Q: The target is a stress-response A/B barrel domain-containing protein from Talaromyces.

Target sequence: MSVTHCLFLKFKPDSEVSREVKAKTYLDLLGLKENCRHPDTGKPYMLSIKGGMDNSVEEGGSKGMTHGFVMEFASVEDRNYYIHEDPHHLRLEDQIRAIMEDGVAVDFTPTIFYDWASKDDNGTKINGSKANGKK

Starting minibinder: GEFKMSRATLRRLIKELQESYANLKKSQKQVKKDIKDVEKALDADPENPFIQKRYRMLKHMQRLIKENLAFIEALVKLLKEQLAQ

A: All structures here are predictions, and each mutation's effect is likewise computed rather than measured.

Q: With the starting binder as the template, what do M5N and L75F do?

A: This design scores far below the template. M5, in the binder's N-terminal loop, originally rests against target L27 and L30, while L75, in its second helix, meets target A23, Y26 and L27. The mutant has no reliable predicted placement, so its contacts are unknown and neither mutation can be singled out.

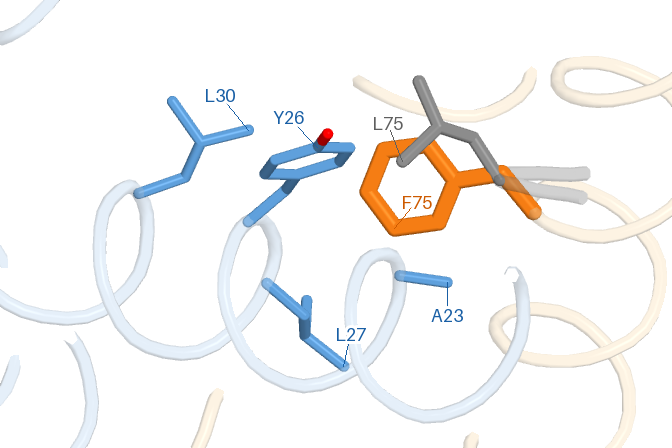
L75F is shown with target A23, Y26, L27 and L30, with the old side chain gray, the new one orange and target residues blue. Dashes in these pictures mark polar contacts in a single prediction; the text counts only contacts that most of the models share.

Q: What about pairing M5N with F3W?

A: The pair is expected to hurt badly. In the template, loop residue F3 lies against target D28, but the mutant cannot be placed with confidence. Both designs so far put polar asparagine where methionine meets target leucines, which suggests a shared cause, though the bulkier tryptophan could contribute.

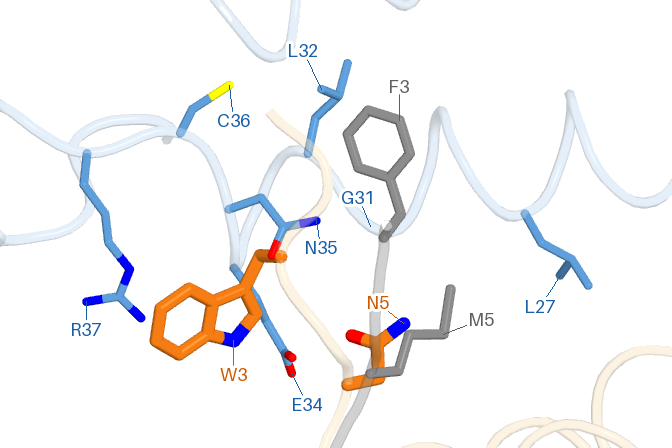
F3W and M5N are laid onto the template's pose beside target L27, G31, L32, E34, N35, C36 and R37.

Q: How do F3Y and L64K fare?

A: They come out ahead in the prediction, and this design becomes the template. Binder Y3 keeps target D28 and adds L32, H88 and L92. Now carrying a hydroxyl, it hydrogen-bonds to target R91 and the backbones of H88 and L92. On the binder's second helix, K64 trades contact with target N55 for a salt bridge to D54. Binder K4 also gains a backbone hydrogen bond to target N35. Either mutation could supply the benefit.

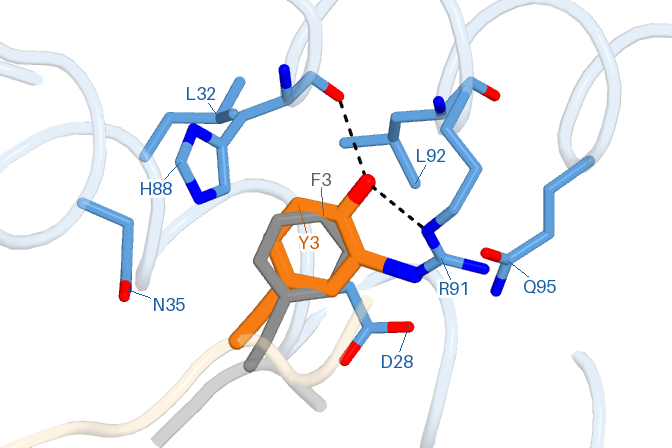
F3Y is shown among target D28, L32, N35, H88, R91, L92 and Q95.

Q: What happens with F71M and L75I?

A: They are predicted to weaken binding greatly. On the binder's second helix, F71 spans target K22, A23, Y26, M53 and H67, whereas methionine reaches R19, A23 and Y26. Isoleucine loses target L27. Binder Y3 also loses target L32, and binder H60 leaves target S56 and V57. The ring's reach from the target's helix to its strands may matter, but the two effects are not separated.

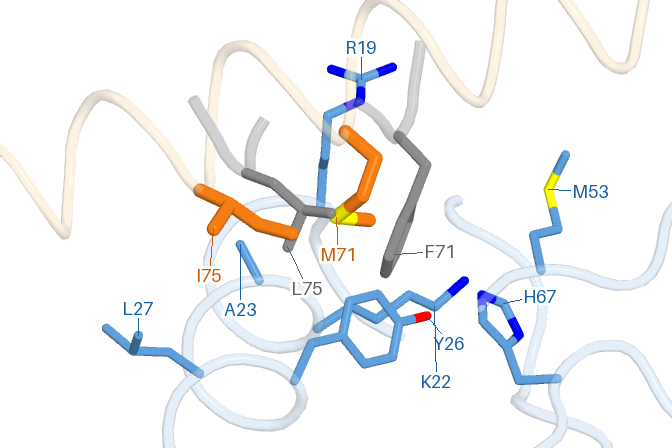
F71M and L75I appear with target R19, K22, A23, Y26, L27, M53 and H67.

Q: And I72Y with L78F, both in the second helix?

A: That design falls far behind in the prediction. Binder I72 has no consistent target contact, while L78 sits against target A23, K24 and L27. The larger rings might crowd the interface or the binder's own fold, but the mutant's placement is too uncertain to tell.

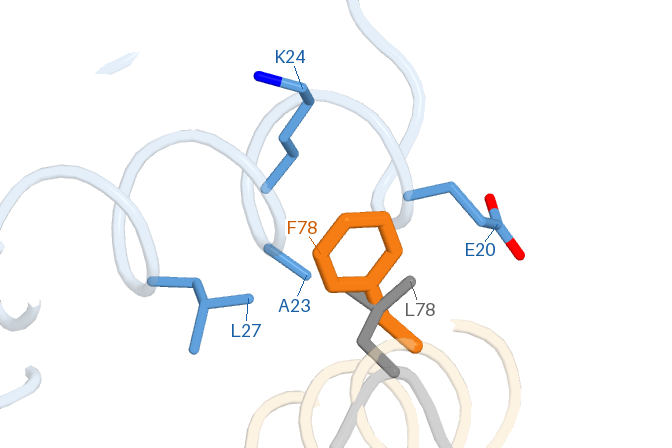
L78F is shown beside target E20, A23, K24 and L27.

Q: What does F50A do?

A: It scores about level with the template and is not carried forward. Neither phenylalanine nor alanine at this second-helix position holds a contact with the target, which fits the ring being dispensable.

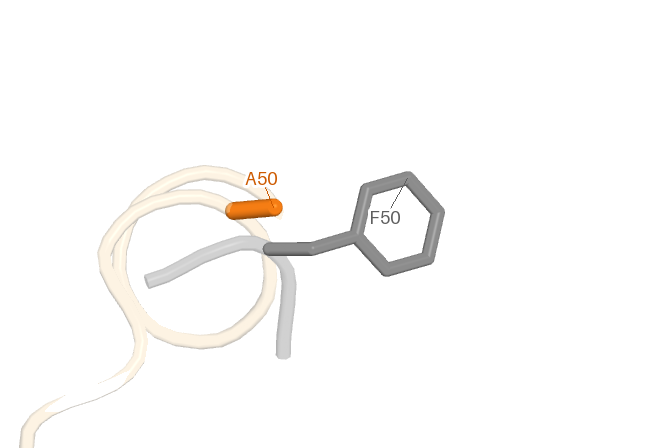
F50A is shown with no target residue near enough to draw.

Q: How about E2I and N68Y?

A: Together they score far below the template. In the binder's loop, both glutamate and isoleucine only graze target N35. On the second helix, Y68 keeps asparagine's contact with target M53 and its hydrogen bond to the D54 backbone, and adds packing against D54 and N55. However, binder Y3 loses target L32 and H88, so local gains may be outweighed by losses elsewhere.

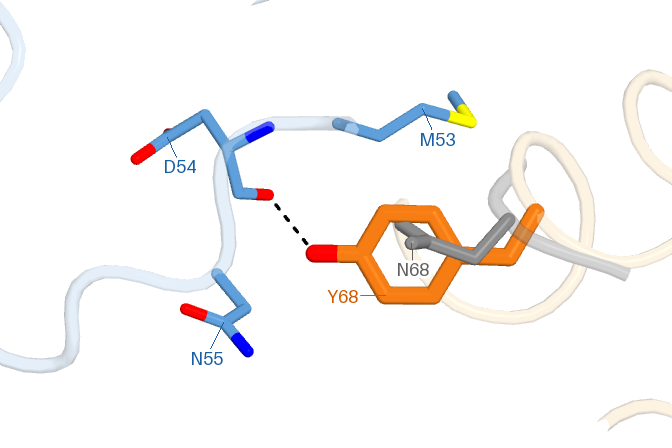
N68Y appears with target M53, D54 and N55.

Q: What is the effect of L13F?

A: It is expected to hurt. L13, in the binder's first helix, touches target L30, while phenylalanine finds no steady partner. Binder E2 gains a salt bridge to target R91, but binder Y3 and K4 lose hydrogen bonds to target L92 and N35, and binder M5 leaves target G31. The bulkier ring may shift the loop.

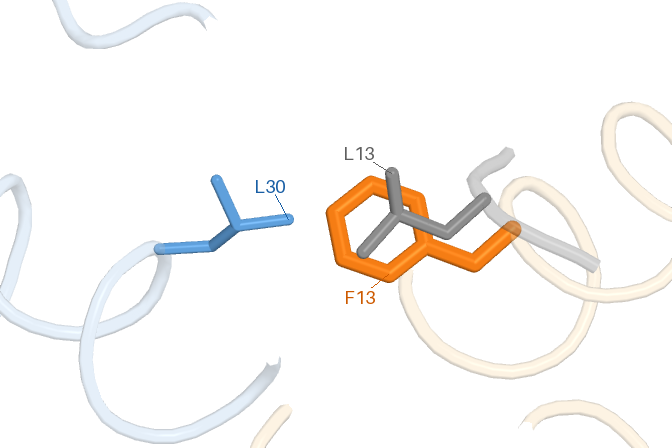
L13F is shown near target L30.

Q: What if the binder takes F71Y and L75Y?

A: Predicted binding weakens sharply. The original side chains share a largely nonpolar patch around target A23 and Y26, and the mutant has no trustworthy pose. Burying hydroxyls without partners is generally costly, and position 75 also grows, so polarity or size could be responsible.

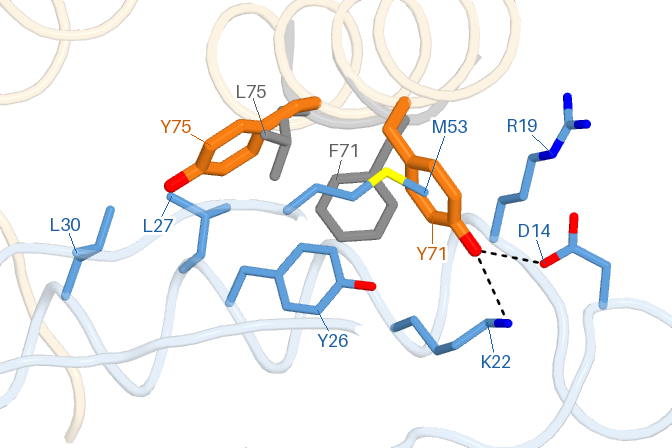
F71Y and L75Y appear with target D14, R19, K22, Y26, L27, L30 and M53.

Q: How does G1S fare?

A: It scores above the template and is carried forward. At the binder's N-terminus, glycine brushes target R91, while serine brushes target K24 and D28. Serine is less flexible and might favor a different loop arrangement, but such faint contacts do not explain the gain.

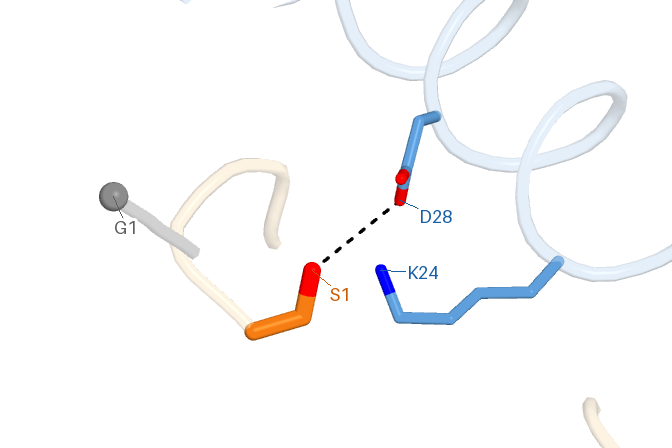
G1S is shown near target K24 and D28, with the old binder laid onto the new pose.

Q: What about M5E with L79K?

A: These mutations are expected to hurt greatly. In the template, binder M5 lies along target L27, L30, G31 and E34, and second-helix L79 also covers target L27. No dependable pose emerges for the mutant. Both mutations put charges where nonpolar side chains meet leucine, a plausible mismatch.

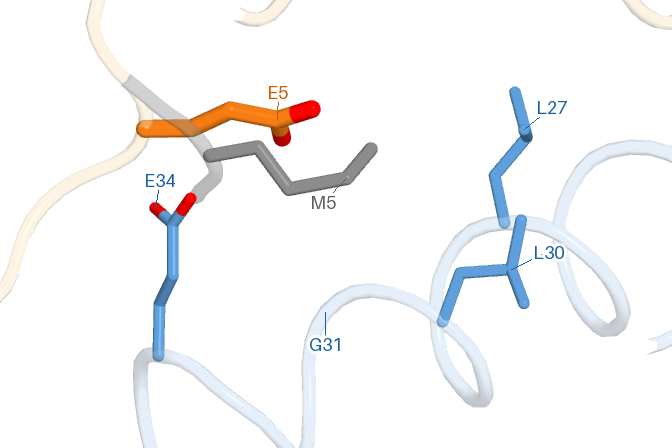
M5E is laid onto the template's pose beside target L27, L30, G31 and E34.

Q: And M5L alone?

A: It comes out far behind in the prediction. Of methionine's contacts, leucine keeps only target L30. Binder K4 also loses its hydrogen bond to target N35, as do binder S6 and T9 to target E34. Being hydrophobic is apparently not enough: methionine's long, unbranched chain may seat the loop so that those bonds can form.

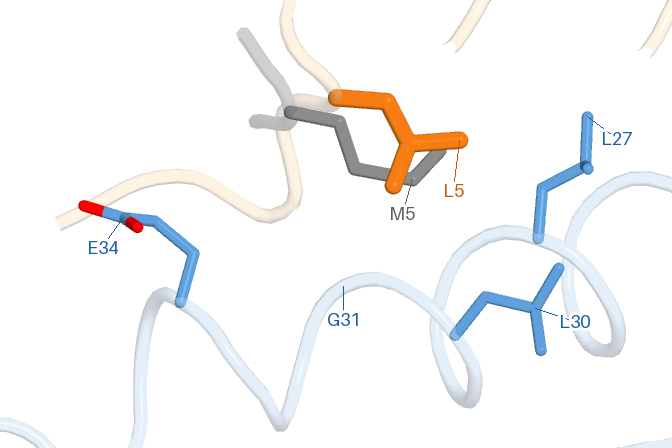
M5L appears with target L27, L30, G31 and E34.

Q: What does L75F do by itself?

A: It scores far below the template. Leucine's fit against target A23, Y26 and L27 gives way to an uncertain placement. This mutation is therefore damaging in the prediction even without M5N, perhaps because the site has no room for a ring.

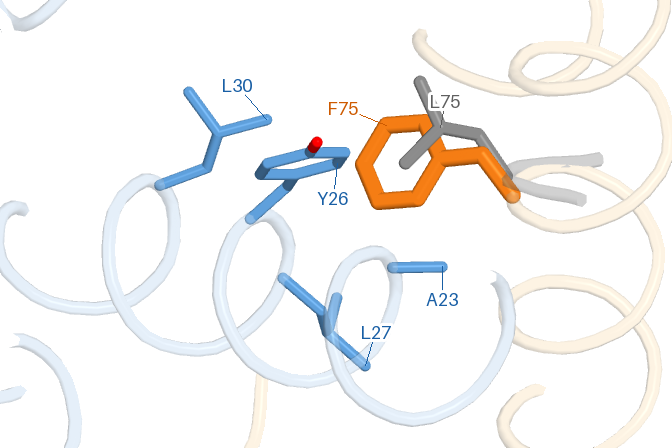
L75F is shown beside target A23, Y26, L27 and L30.

Q: What happens with N68K and A74V?

A: They are predicted to strengthen binding, and both join the template. On the second helix, K68 preserves the contact with target M53 and the hydrogen bond to the D54 backbone. Where alanine reaches only target R19, V74 also meets E20 and A23. Binder E2 gains packing against target R91, while binder Y3 loses its hydrogen bond there and binder H60 leaves target S56 and V57. Valine may fill spare space, but neither mutation is tested alone.

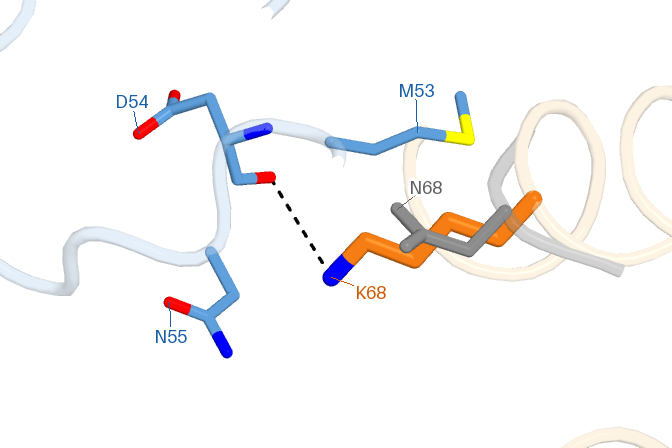
N68K appears with target M53, D54 and N55.

Q: How about A70V?

A: It is expected to hurt badly. Both alanine and valine at this second-helix position touch target R19. Binder S1 gains a hydrogen bond to target D28, but binder M5 loses target L27 and binder K68 loses its bond to the target's D54 backbone. The extra bulk may nudge the binder out of position.

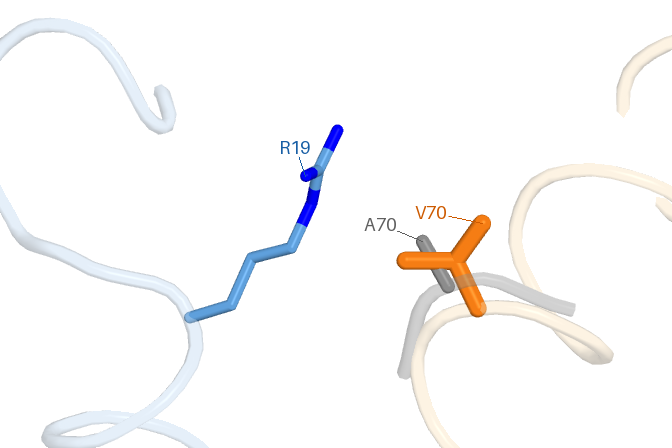
A70V is shown beside target R19.

Q: What do K68L and F71L do?

A: The design lands far behind in the prediction. Binder L68 still touches target M53 but loses the hydrogen bond to D54, which leucine's side chain cannot make. Binder L71 meets only target R19 and Y26, giving up K22, A23, M53 and H67. The binder's K64 salt bridge disappears too, and V74 leaves target A23. Either mutation could drive the decline.

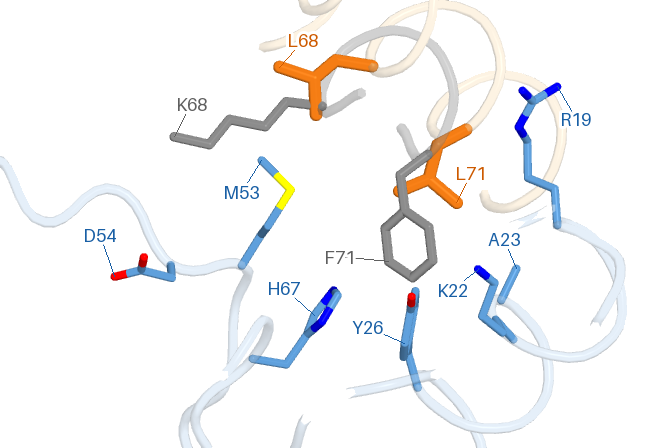
F71L and K68L appear with target R19, K22, A23, Y26, M53, D54 and H67.

Q: And T9N with R56Y?

A: They score far below the template. T9, in the binder's first helix, hydrogen-bonds to target E34, which asparagine hardly reaches. Position 56, in the second helix, has no steady target contact before or after. The lost bond is a plausible cause, though an indirect effect of R56Y remains possible.

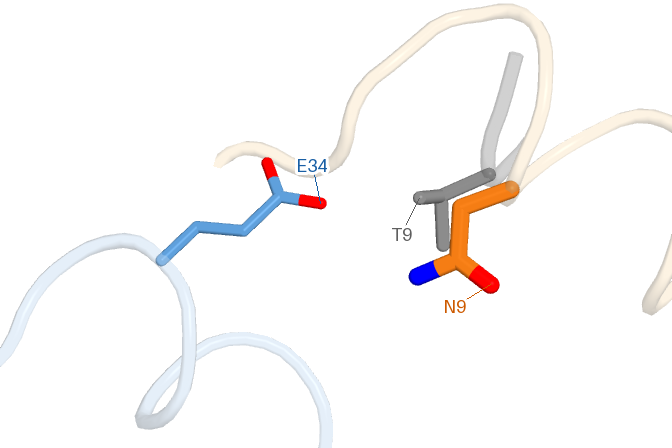
T9N is shown near target E34.

Q: What is the effect of E2K?

A: It is predicted to weaken binding substantially. Glutamate in the binder's loop lies against target R91 and forms a salt bridge with it, whereas lysine only skims target N35. Neighboring Y3 loses target D28 and L32, plus its hydrogen bond to the H88 backbone. Reversing the charge probably removes an anchor for the loop.

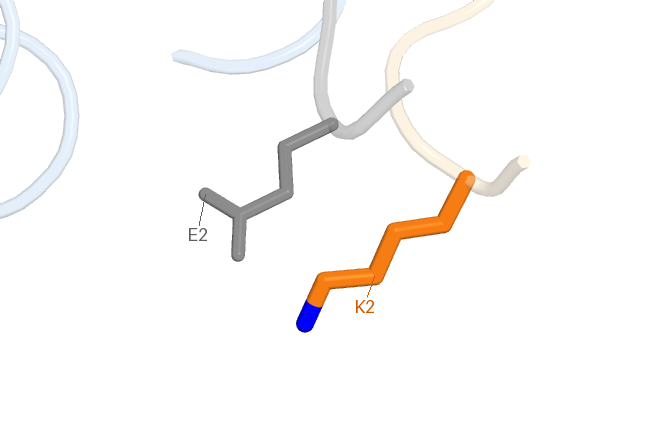
E2K is shown with the old binder laid onto the new pose and no target residue near enough to draw.

Q: Which design is best overall?

A: The one carrying G1S, F3Y, L64K, N68K and A74V. It scores far above the starting binder, and its interface is predicted with confidence.

Final sequence: SEYKMSRATLRRLIKELQESYANLKKSQKQVKKDIKDVEKALDADPENPFIQKRYRMLKHMQRKIKEKLAFIEVLVKLLKEQLAQ

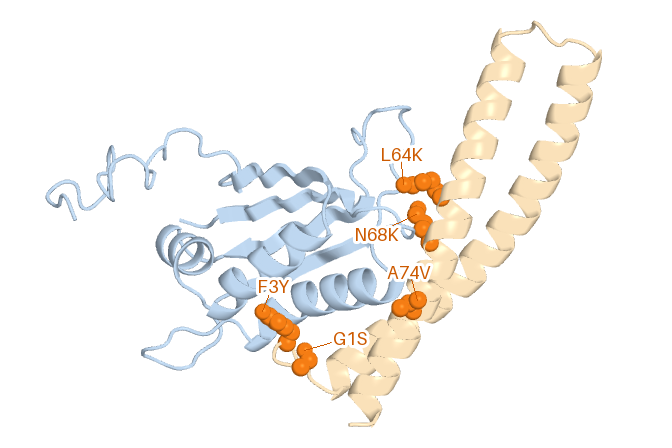
The final complex shows the target in pale blue and the binder in pale orange, with side chains that differ from the start as orange spheres.

Q: What does this target want from a binder?

A: The predictions favor closely fitted nonpolar side chains along the target helix bearing A23, Y26, L27 and L30. On the binder, that means flexible methionine at 5, phenylalanine at 71, leucines at 13, 75, 78 and 79, and small alanine at 70.

Around that core, they favor polar partners: binder E2 for target R91, binder Y3 for the target surface around H88, and binder S6 and T9 for target E34. Lysines at binder 64 and 68 engage target D54, although they, like binder Y3 and V74, are supported only by paired mutations. Serine at binder position 1 is favored for unclear reasons.

The predictions argue against leucine at binder position 5, phenylalanine at 13 or 75, valine at 70 and positive charge at 2. Paired mutations also caution against polar residues at 5 and against replacing binder F71 or T9. Shape appears to matter as much as hydrophobicity, since even a conservative mutation can cost contacts elsewhere in the interface.